The binder covers a largely helical surface near the N-terminus of its target, a DUF1801 domain-containing protein from Rasiella rasia. Leucine, isoleucine and valine side chains lie there among glutamates and glutamines, with loops at the edges. The binder is a 125-residue nanobody. All structures and binding effects described here are computed, and none has been measured.

Target sequence: MNPAEQYILEKPEPFRSMLLEVQVYIEQTLPDFDLLYKWRLPIYYSEDCPICYLNVTKGYLDVCFWARTAFNVHLDVLIAEKRKFVKSLRYYKPEDIDGKILIECLEEAYRTKTKGFTAG

Starting nanobody: QVQLQESGGGLVQAGGSLRLSCAASGRTFSRYAMGWFRKAPGKEREFVAAISRDGGDTYYADSVKGRFAFSRDNAKNTVYLQMNSLKPEDTAVYYCVAAPLLLLILLDRDFGVYWGQGTQVTVSS

Computed backbone of the complex, before any changes:
Amino acid sequence: MNPAEQYILEKPEPFRSMLLEVQVYIEQTLPDFDLLYKWRLPIYYSEDCPICYLNVTKGYLDVCFWARTAFNVHLDVLIAEKRKFVKSLRYYKPEDIDGKILIECLEEAYRTKTKGFTAG
Amino acid sequence: QVQLQESGGGLVQAGGSLRLSCAASGRTFSRYAMGWFRKAPGKEREFVAAISRDGGDTYYADSVKGRFAFSRDNAKNTVYLQMNSLKPEDTAVYYCVAAPLLLLILLDRDFGVYWGQGTQVTVSS
């Protein structure tokens, strides 16, 4: 089993179920993808470009996009904190997952993708 | 978004073999892990096998391990289930399924899971 999938299986509820739902959205939205495991986190790539990574921390699931300079949707709901290259959708419970917003962020991350990890 | 069509079912004697195929149309086939489930009368639908998107990992129910082999050909948008050493207990409608791999293995919700129409496999004594 892929280590990224093992990461998902090991999370306690409700985060395991939330991760599974997010996985459906990602894999149905991206035209192509590879699911890799780097820095101890699941990372989705498309065409060798990093798209997003999944991070469960205490109390929430972050869906973290590499938000390139041209990335320009939902900036009002995306959380950056002190991160310069990453903006996230943050989910505390399953009901927080807004599929439309998630899909639109995925499409934008795909459209603006580059092979690097910086803001490109 | 993806339509799945099974074929290759039929009647076979115990100890015989069948090869099921599942062809996909619609969205790109290579985005899905693929699975087989089966439903026998009076029983709940059960997991048979799953295969990862690139075909590199396969998973089998204990009842079919060593007898069934699952493969995929992404260039032809088709998966194959080779069923050997068939037993009467294998009699069921077999469904091809497309989803993320973990949903096939866990099957804890129907969201994001696409089902074929099924093909009958009957194994006589």

Residues are numbered sequentially along each chain, without an antibody numbering scheme. In the starting model, the nanobody's CDR3 lies across the helices, while CDR1 and CDR2 reach toward the loop around the target's Phe33. Each step makes one change to the running best and is compared with it.

The first step is G112A in CDR3, where the backbone of Gly112 hydrogen-bonds to the target's Gln28. The predicted effect is favorable for binding, and the variant becomes the running best. Ala112 rests against the target's Val24 and the pose shifts. The binder's Leu101 gains contact with Leu20, Gln23 and Val24, while its Arg27 loses a hydrogen bond to the Gln28 backbone and its Pro100 leaves Gln23 and Glu27. The added methyl group probably helps the loop settle onto the nonpolar part of the helix.

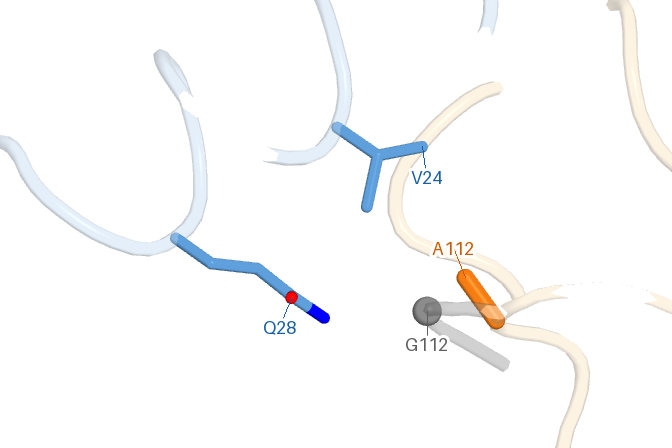
G112A beside the target's Val24 and Gln28, with the old side chain in gray, the new one in orange and target residues in blue. The close-ups each come from a single predicted structure, whose polar contacts are dashed; some don't hold up in repeat predictions, and the text doesn't count them.

Next comes L106R, at a CDR3 leucine that only grazes the target's Met1. Grafting it onto the running best is predicted to loosen its grip on the target greatly. The variant cannot be placed reliably, so its contacts are unknown. So light a contact does not explain the loss, though the leucine may help shape the loop.

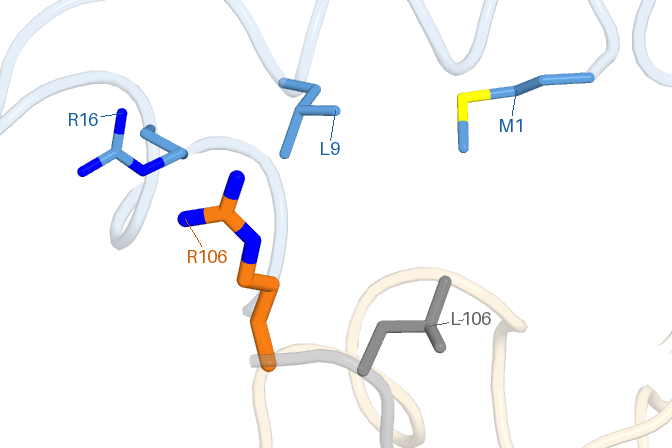
L106R with the target's Met1, Leu9 and Arg16.

R31M changes CDR1, where Arg31 hydrogen-bonds to the backbone of the target's Glu27, Leu30 and Pro31 and leans on Phe33. With it in place, the modelled target is engaged far worse than by the running best. No dependable pose emerges. Methionine keeps a long side chain but cannot donate hydrogen bonds, which likely leaves this end of the site unanchored.

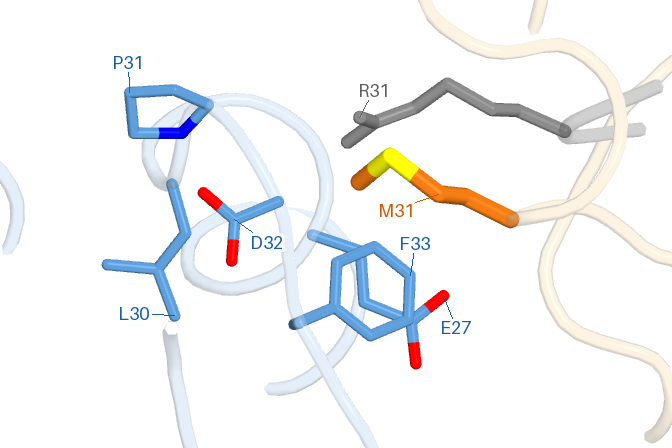
R31M with the target's Glu27, Leu30, Pro31, Asp32 and Phe33.

L102Q alters a CDR3 leucine that just brushes the target's Glu5. The variant's predicted engagement with the target fades sharply, and its position becomes uncertain. The old contact says little about why. A nonpolar side chain here may support the neighboring leucines of the loop.

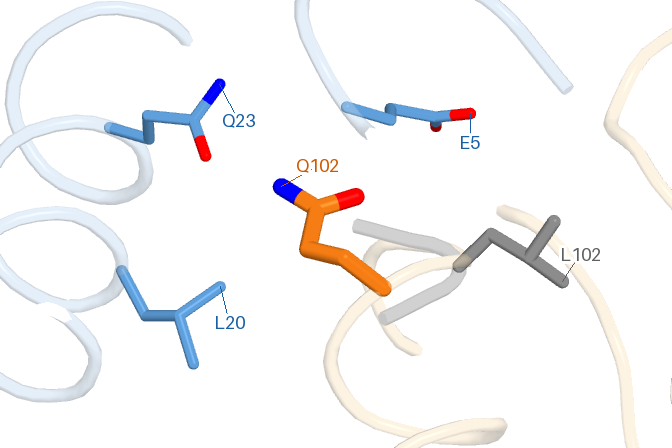
L102Q, laid onto the earlier design's pose, with the target's Glu5, Leu20 and Gln23.

R31K returns to the CDR1 arginine that binds the target's backbone and lies against Phe33. Compared with the running best, it is predicted to reduce affinity, and it is not kept. Lys31 still touches Phe33 and forms a salt bridge with the target's Asp34, but the old backbone bonds are gone and the pose shifts. The binder's Arg27 now bonds to the backbone of Gln28 and Leu30, and its Tyr32 to that of Glu27. Meanwhile its Arg53 loses a salt bridge with Glu27, and its Leu101 leaves Leu20 and Gln23. Since lysine fares less badly than methionine, a charged donor seems to help, but arginine's broad guanidinium group apparently suits the backbone carbonyls better.

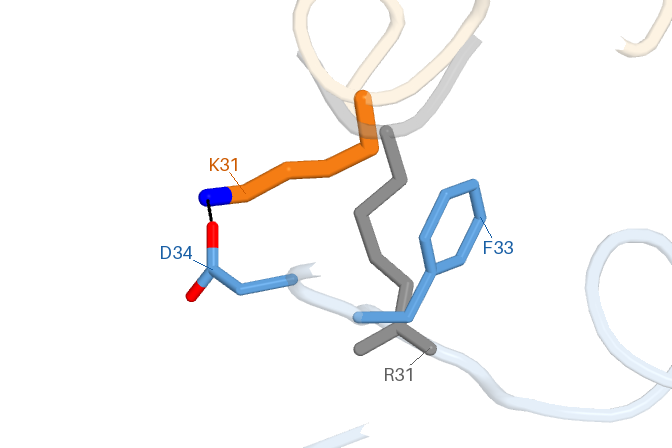
R31K with the target's Phe33 and Asp34, the old binder laid onto the new pose.

L101E replaces the CDR3 leucine lying over the target's Leu20, Gln23, Val24 and Glu27. The computed effect is strongly unfavorable for binding, with no trustworthy placement of the nanobody. A carboxylate here would probably have to shed water against nonpolar side chains while sitting near the negative charge of Glu27.

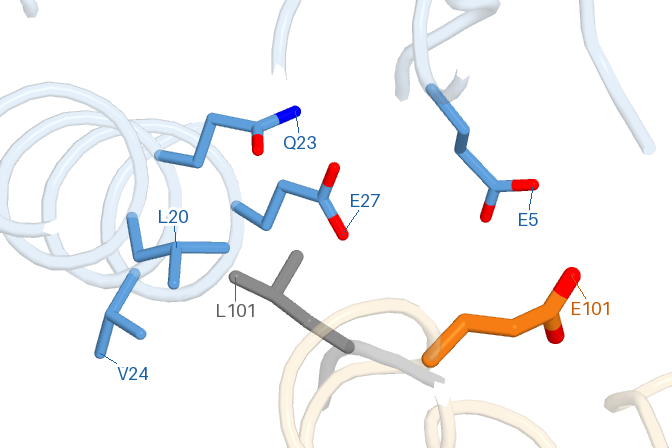
L101E, laid onto the earlier design's pose, with the target's Glu5, Leu20, Gln23, Val24 and Glu27.

F111G removes the CDR3 ring that rests on the target's Glu21 and Val24. Introducing it is expected to loosen the nanobody's hold considerably, and the complex takes no well-defined arrangement. Glycine likely leaves Val24 partly uncovered and makes the loop more flexible.

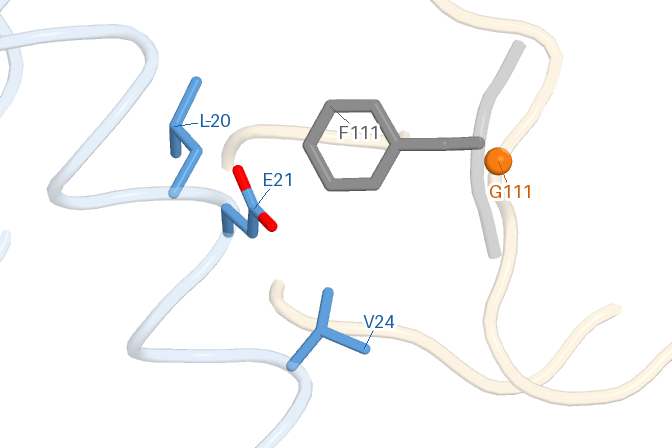
F111G with the target's Leu20, Glu21 and Val24.

L103G acts on the CDR3 leucine nestled among the target's Glu5, Ile8, Leu9 and Leu20. With this change, the target is predicted to be engaged much less well than by the running best. The docking is too uncertain to show new contacts. The leucine bridges two helical stretches, and removing its side chain probably empties a hydrophobic niche between them.

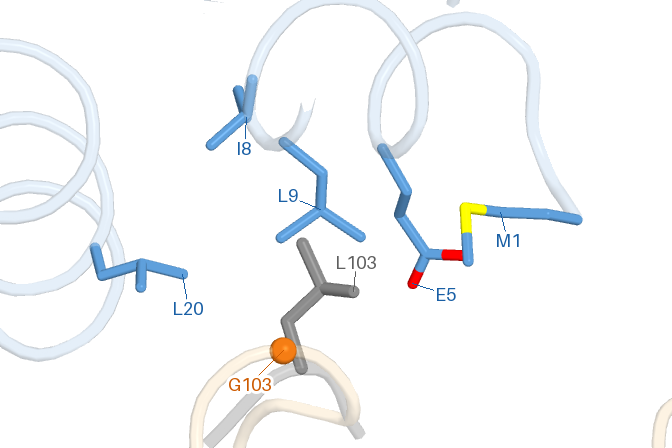
L103G with the target's Met1, Glu5, Ile8, Leu9 and Leu20.

D108R reverses the charge of a CDR3 aspartate that has no steady contact with the target. The variant's modelled engagement intensifies, and it becomes the running best, carrying G112A with it. Arg108 makes no steady contact either, and the binder's Leu103 loses touch with Leu9, so the contacts do not explain the gain. One possibility is that positive charge complements this glutamate-rich surface from a distance.

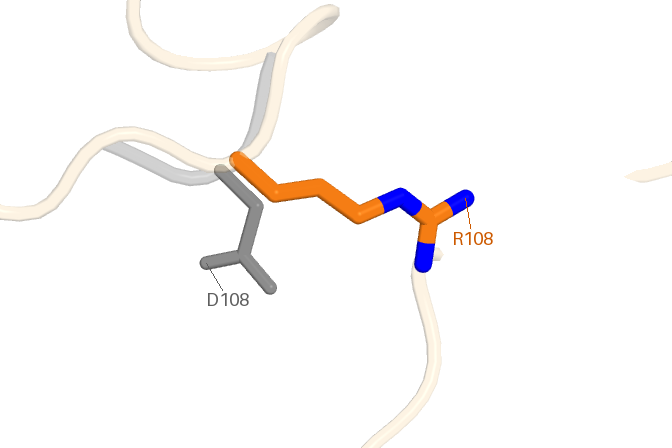
D108R, with no target residue close enough to be drawn.

L106D revisits the leucine in glancing contact with the target's Met1. Against the running best, it is predicted to cut affinity steeply, and it yields no credible pose. Both charges fare badly here, which suggests that losing the leucine matters more than the sign of the charge.

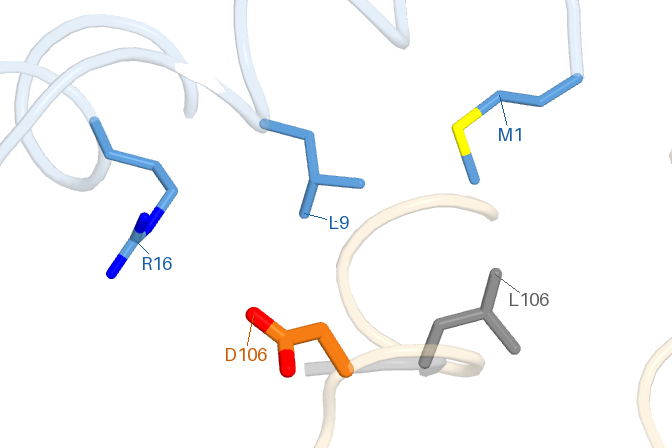
L106D, laid onto the earlier design's pose, with the target's Met1, Leu9 and Arg16.

L102K puts a positive charge in place of the leucine that skims the target's Glu5. Its predicted effect on binding is highly unfavorable, and the nanobody's placement is unresolved. Although lysine could in principle pair with Glu5, it shares glutamine's fate. The position seems to need nonpolar character for reasons its target contacts do not reveal.

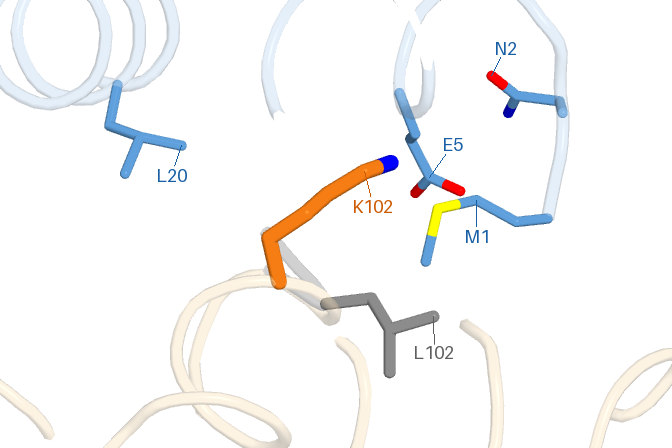
L102K, laid onto the earlier design's pose, with the target's Met1, Asn2, Glu5 and Leu20.

A112W enlarges the CDR3 alanine that sits against the target's Val24. Adding it to the running best is computed to weaken the grip severely, leaving no reliable bound structure. With alanine preferred to both glycine and tryptophan, there is probably room for a methyl group but not for an indole.

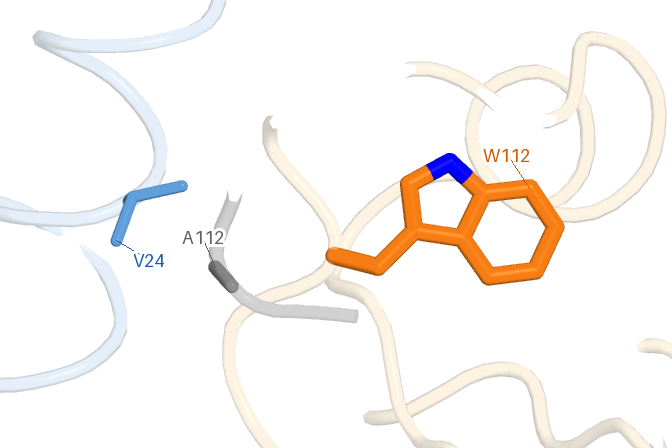
A112W with the target's Val24.

P100D changes the CDR3 proline that also touches the target's Val24. With aspartate in place, predicted engagement is far poorer than for the running best, and the pose is indeterminate. The likely trouble is a short, negatively charged side chain beside a valine and near the target's Glu27.

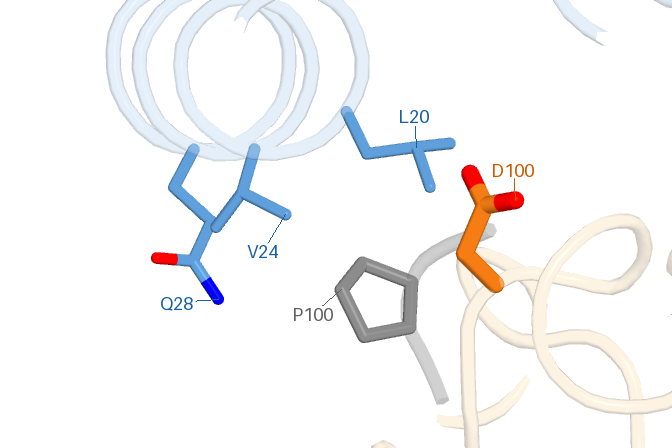
P100D, laid onto the earlier design's pose, with the target's Leu20, Val24 and Gln28.

L104P swaps out a CDR3 leucine in contact with the target's Leu20. The variant's hold on the target is expected to fall away markedly, and no convincing complex forms in the model. Proline shortens the side chain, restricts the backbone and removes an amide hydrogen, so lost contact and a distorted loop are both plausible causes.

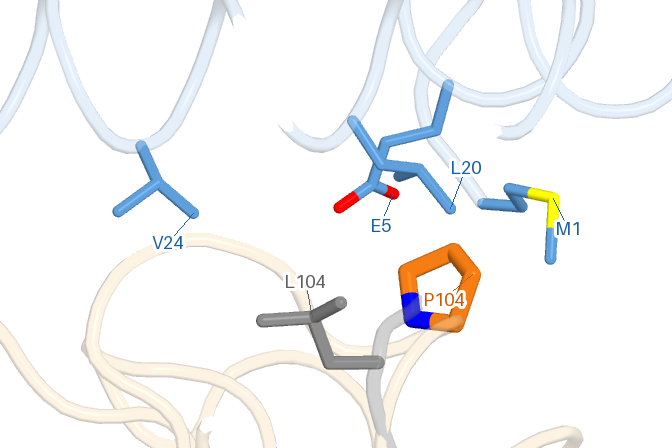
L104P, laid onto the earlier design's pose, with the target's Met1, Glu5, Leu20 and Val24.

L101D again replaces the leucine spanning the target's Leu20, Gln23, Val24 and Glu27. Compared with the running best, it is predicted to lower affinity greatly. As with glutamate, the nanobody finds no definite position. This mostly nonpolar spot appears to reject an acid of either length.

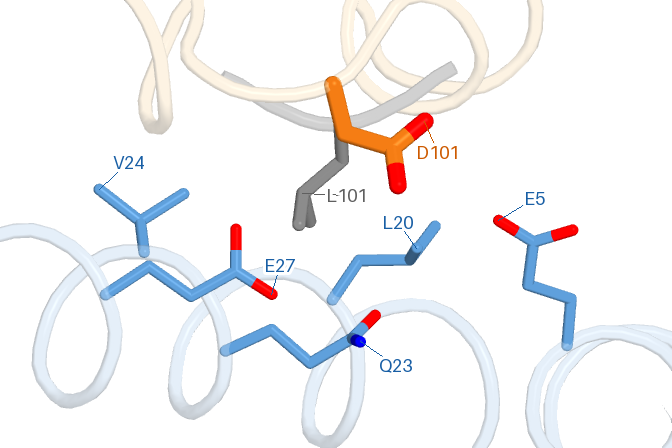
L101D with the target's Glu5, Leu20, Gln23, Val24 and Glu27.

L103R alters the leucine that, in the current running best, meets the target's Met1, Glu5, Ile8 and Leu20. The modelled effect is very unfavorable for binding, and the pose is too doubtful to interpret. Taken with the glycine result, this suggests that the niche needs filling with something nonpolar, even with Glu5 at its rim.

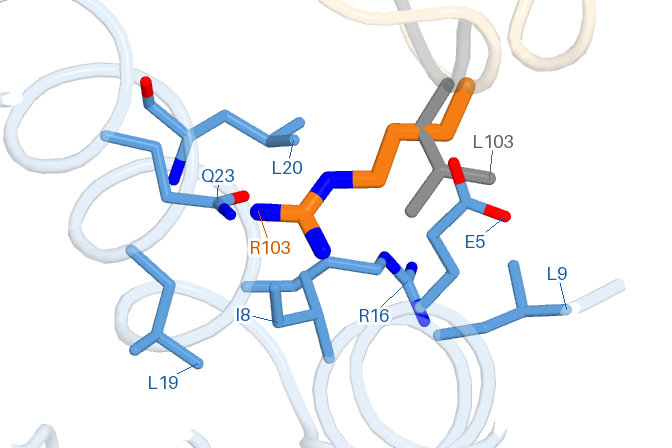
L103R, laid onto the earlier design's pose, with the target's Glu5, Ile8, Leu9, Arg16, Leu19, Leu20 and Gln23.

P100M returns to the proline next to the target's Val24. Grafting it onto the running best is predicted to improve the grip, and the change is kept. Met100 lies along the target's Glu27 and Gln28 instead of Val24. Its long, uncharged side chain can probably cover their methylene groups without the repulsion an aspartate would meet. The proline ring itself appears dispensable.

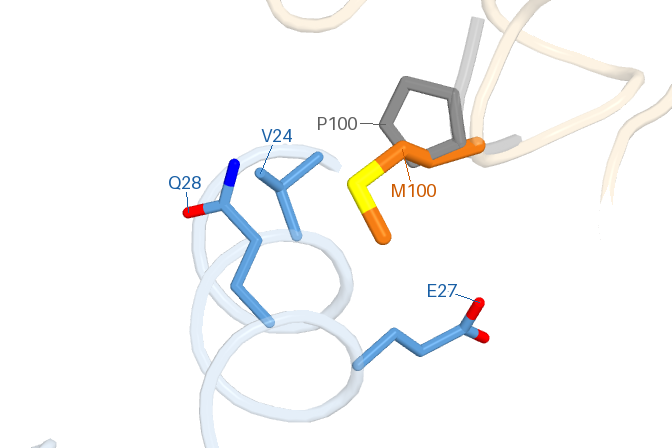
P100M with the target's Val24, Glu27 and Gln28.

The best design overall combines G112A, D108R and P100M, all in CDR3. It is predicted to bind far better than the starting nanobody, and its interface is modelled with moderate confidence.

Final nanobody: QVQLQESGGGLVQAGGSLRLSCAASGRTFSRYAMGWFRKAPGKEREFVAAISRDGGDTYYADSVKGRFAFSRDNAKNTVYLQMNSLKPEDTAVYYCVAAMLLLLILLRRDFAVYWGQGTQVTVSS

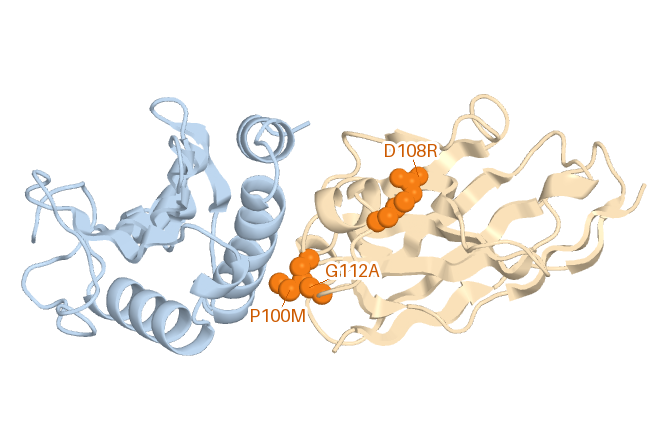
The final complex, with the target in pale blue, the binder in pale orange and the side chains that differ from the start as orange spheres.

The predictions favor a binder that covers the target's Ile8, Leu9, Leu20 and Val24 with a hydrophobic CDR3. In the final model, the binder's Leu101 lies on Leu20, Gln23 and Val24, and its Leu103 fills the niche among Met1, Glu5, Ile8, Leu9 and Leu20. Leu104 and Leu107 add cover over the target's Leu20 and Leu9 respectively, and Phe111 spans Leu20, Glu21 and Val24. Position 112 does best with a small alanine, and position 100 with a long, uncharged methionine. Leucine is also favored at 102 and 106, despite little direct contact.

Around this core, the predictions favor arginine at binder position 31, although in the final model it keeps only its contact with Phe33, and at 108, away from the interface. The binder's Arg53 pairs with the target's Glu27, and its Asp57 bonds to the Met1 backbone. Its Arg109 pairs with Glu13 and bonds to Ser17, while lying close to the like charge of Arg16. No step tests positions 53, 57, 107 or 109. The changes to avoid, on these predictions, are acids at 100 and 101, polar or charged replacements for the leucines at 102, 103 and 106, glycine at 103 or 111, proline at 104, and a bulky ring at 112.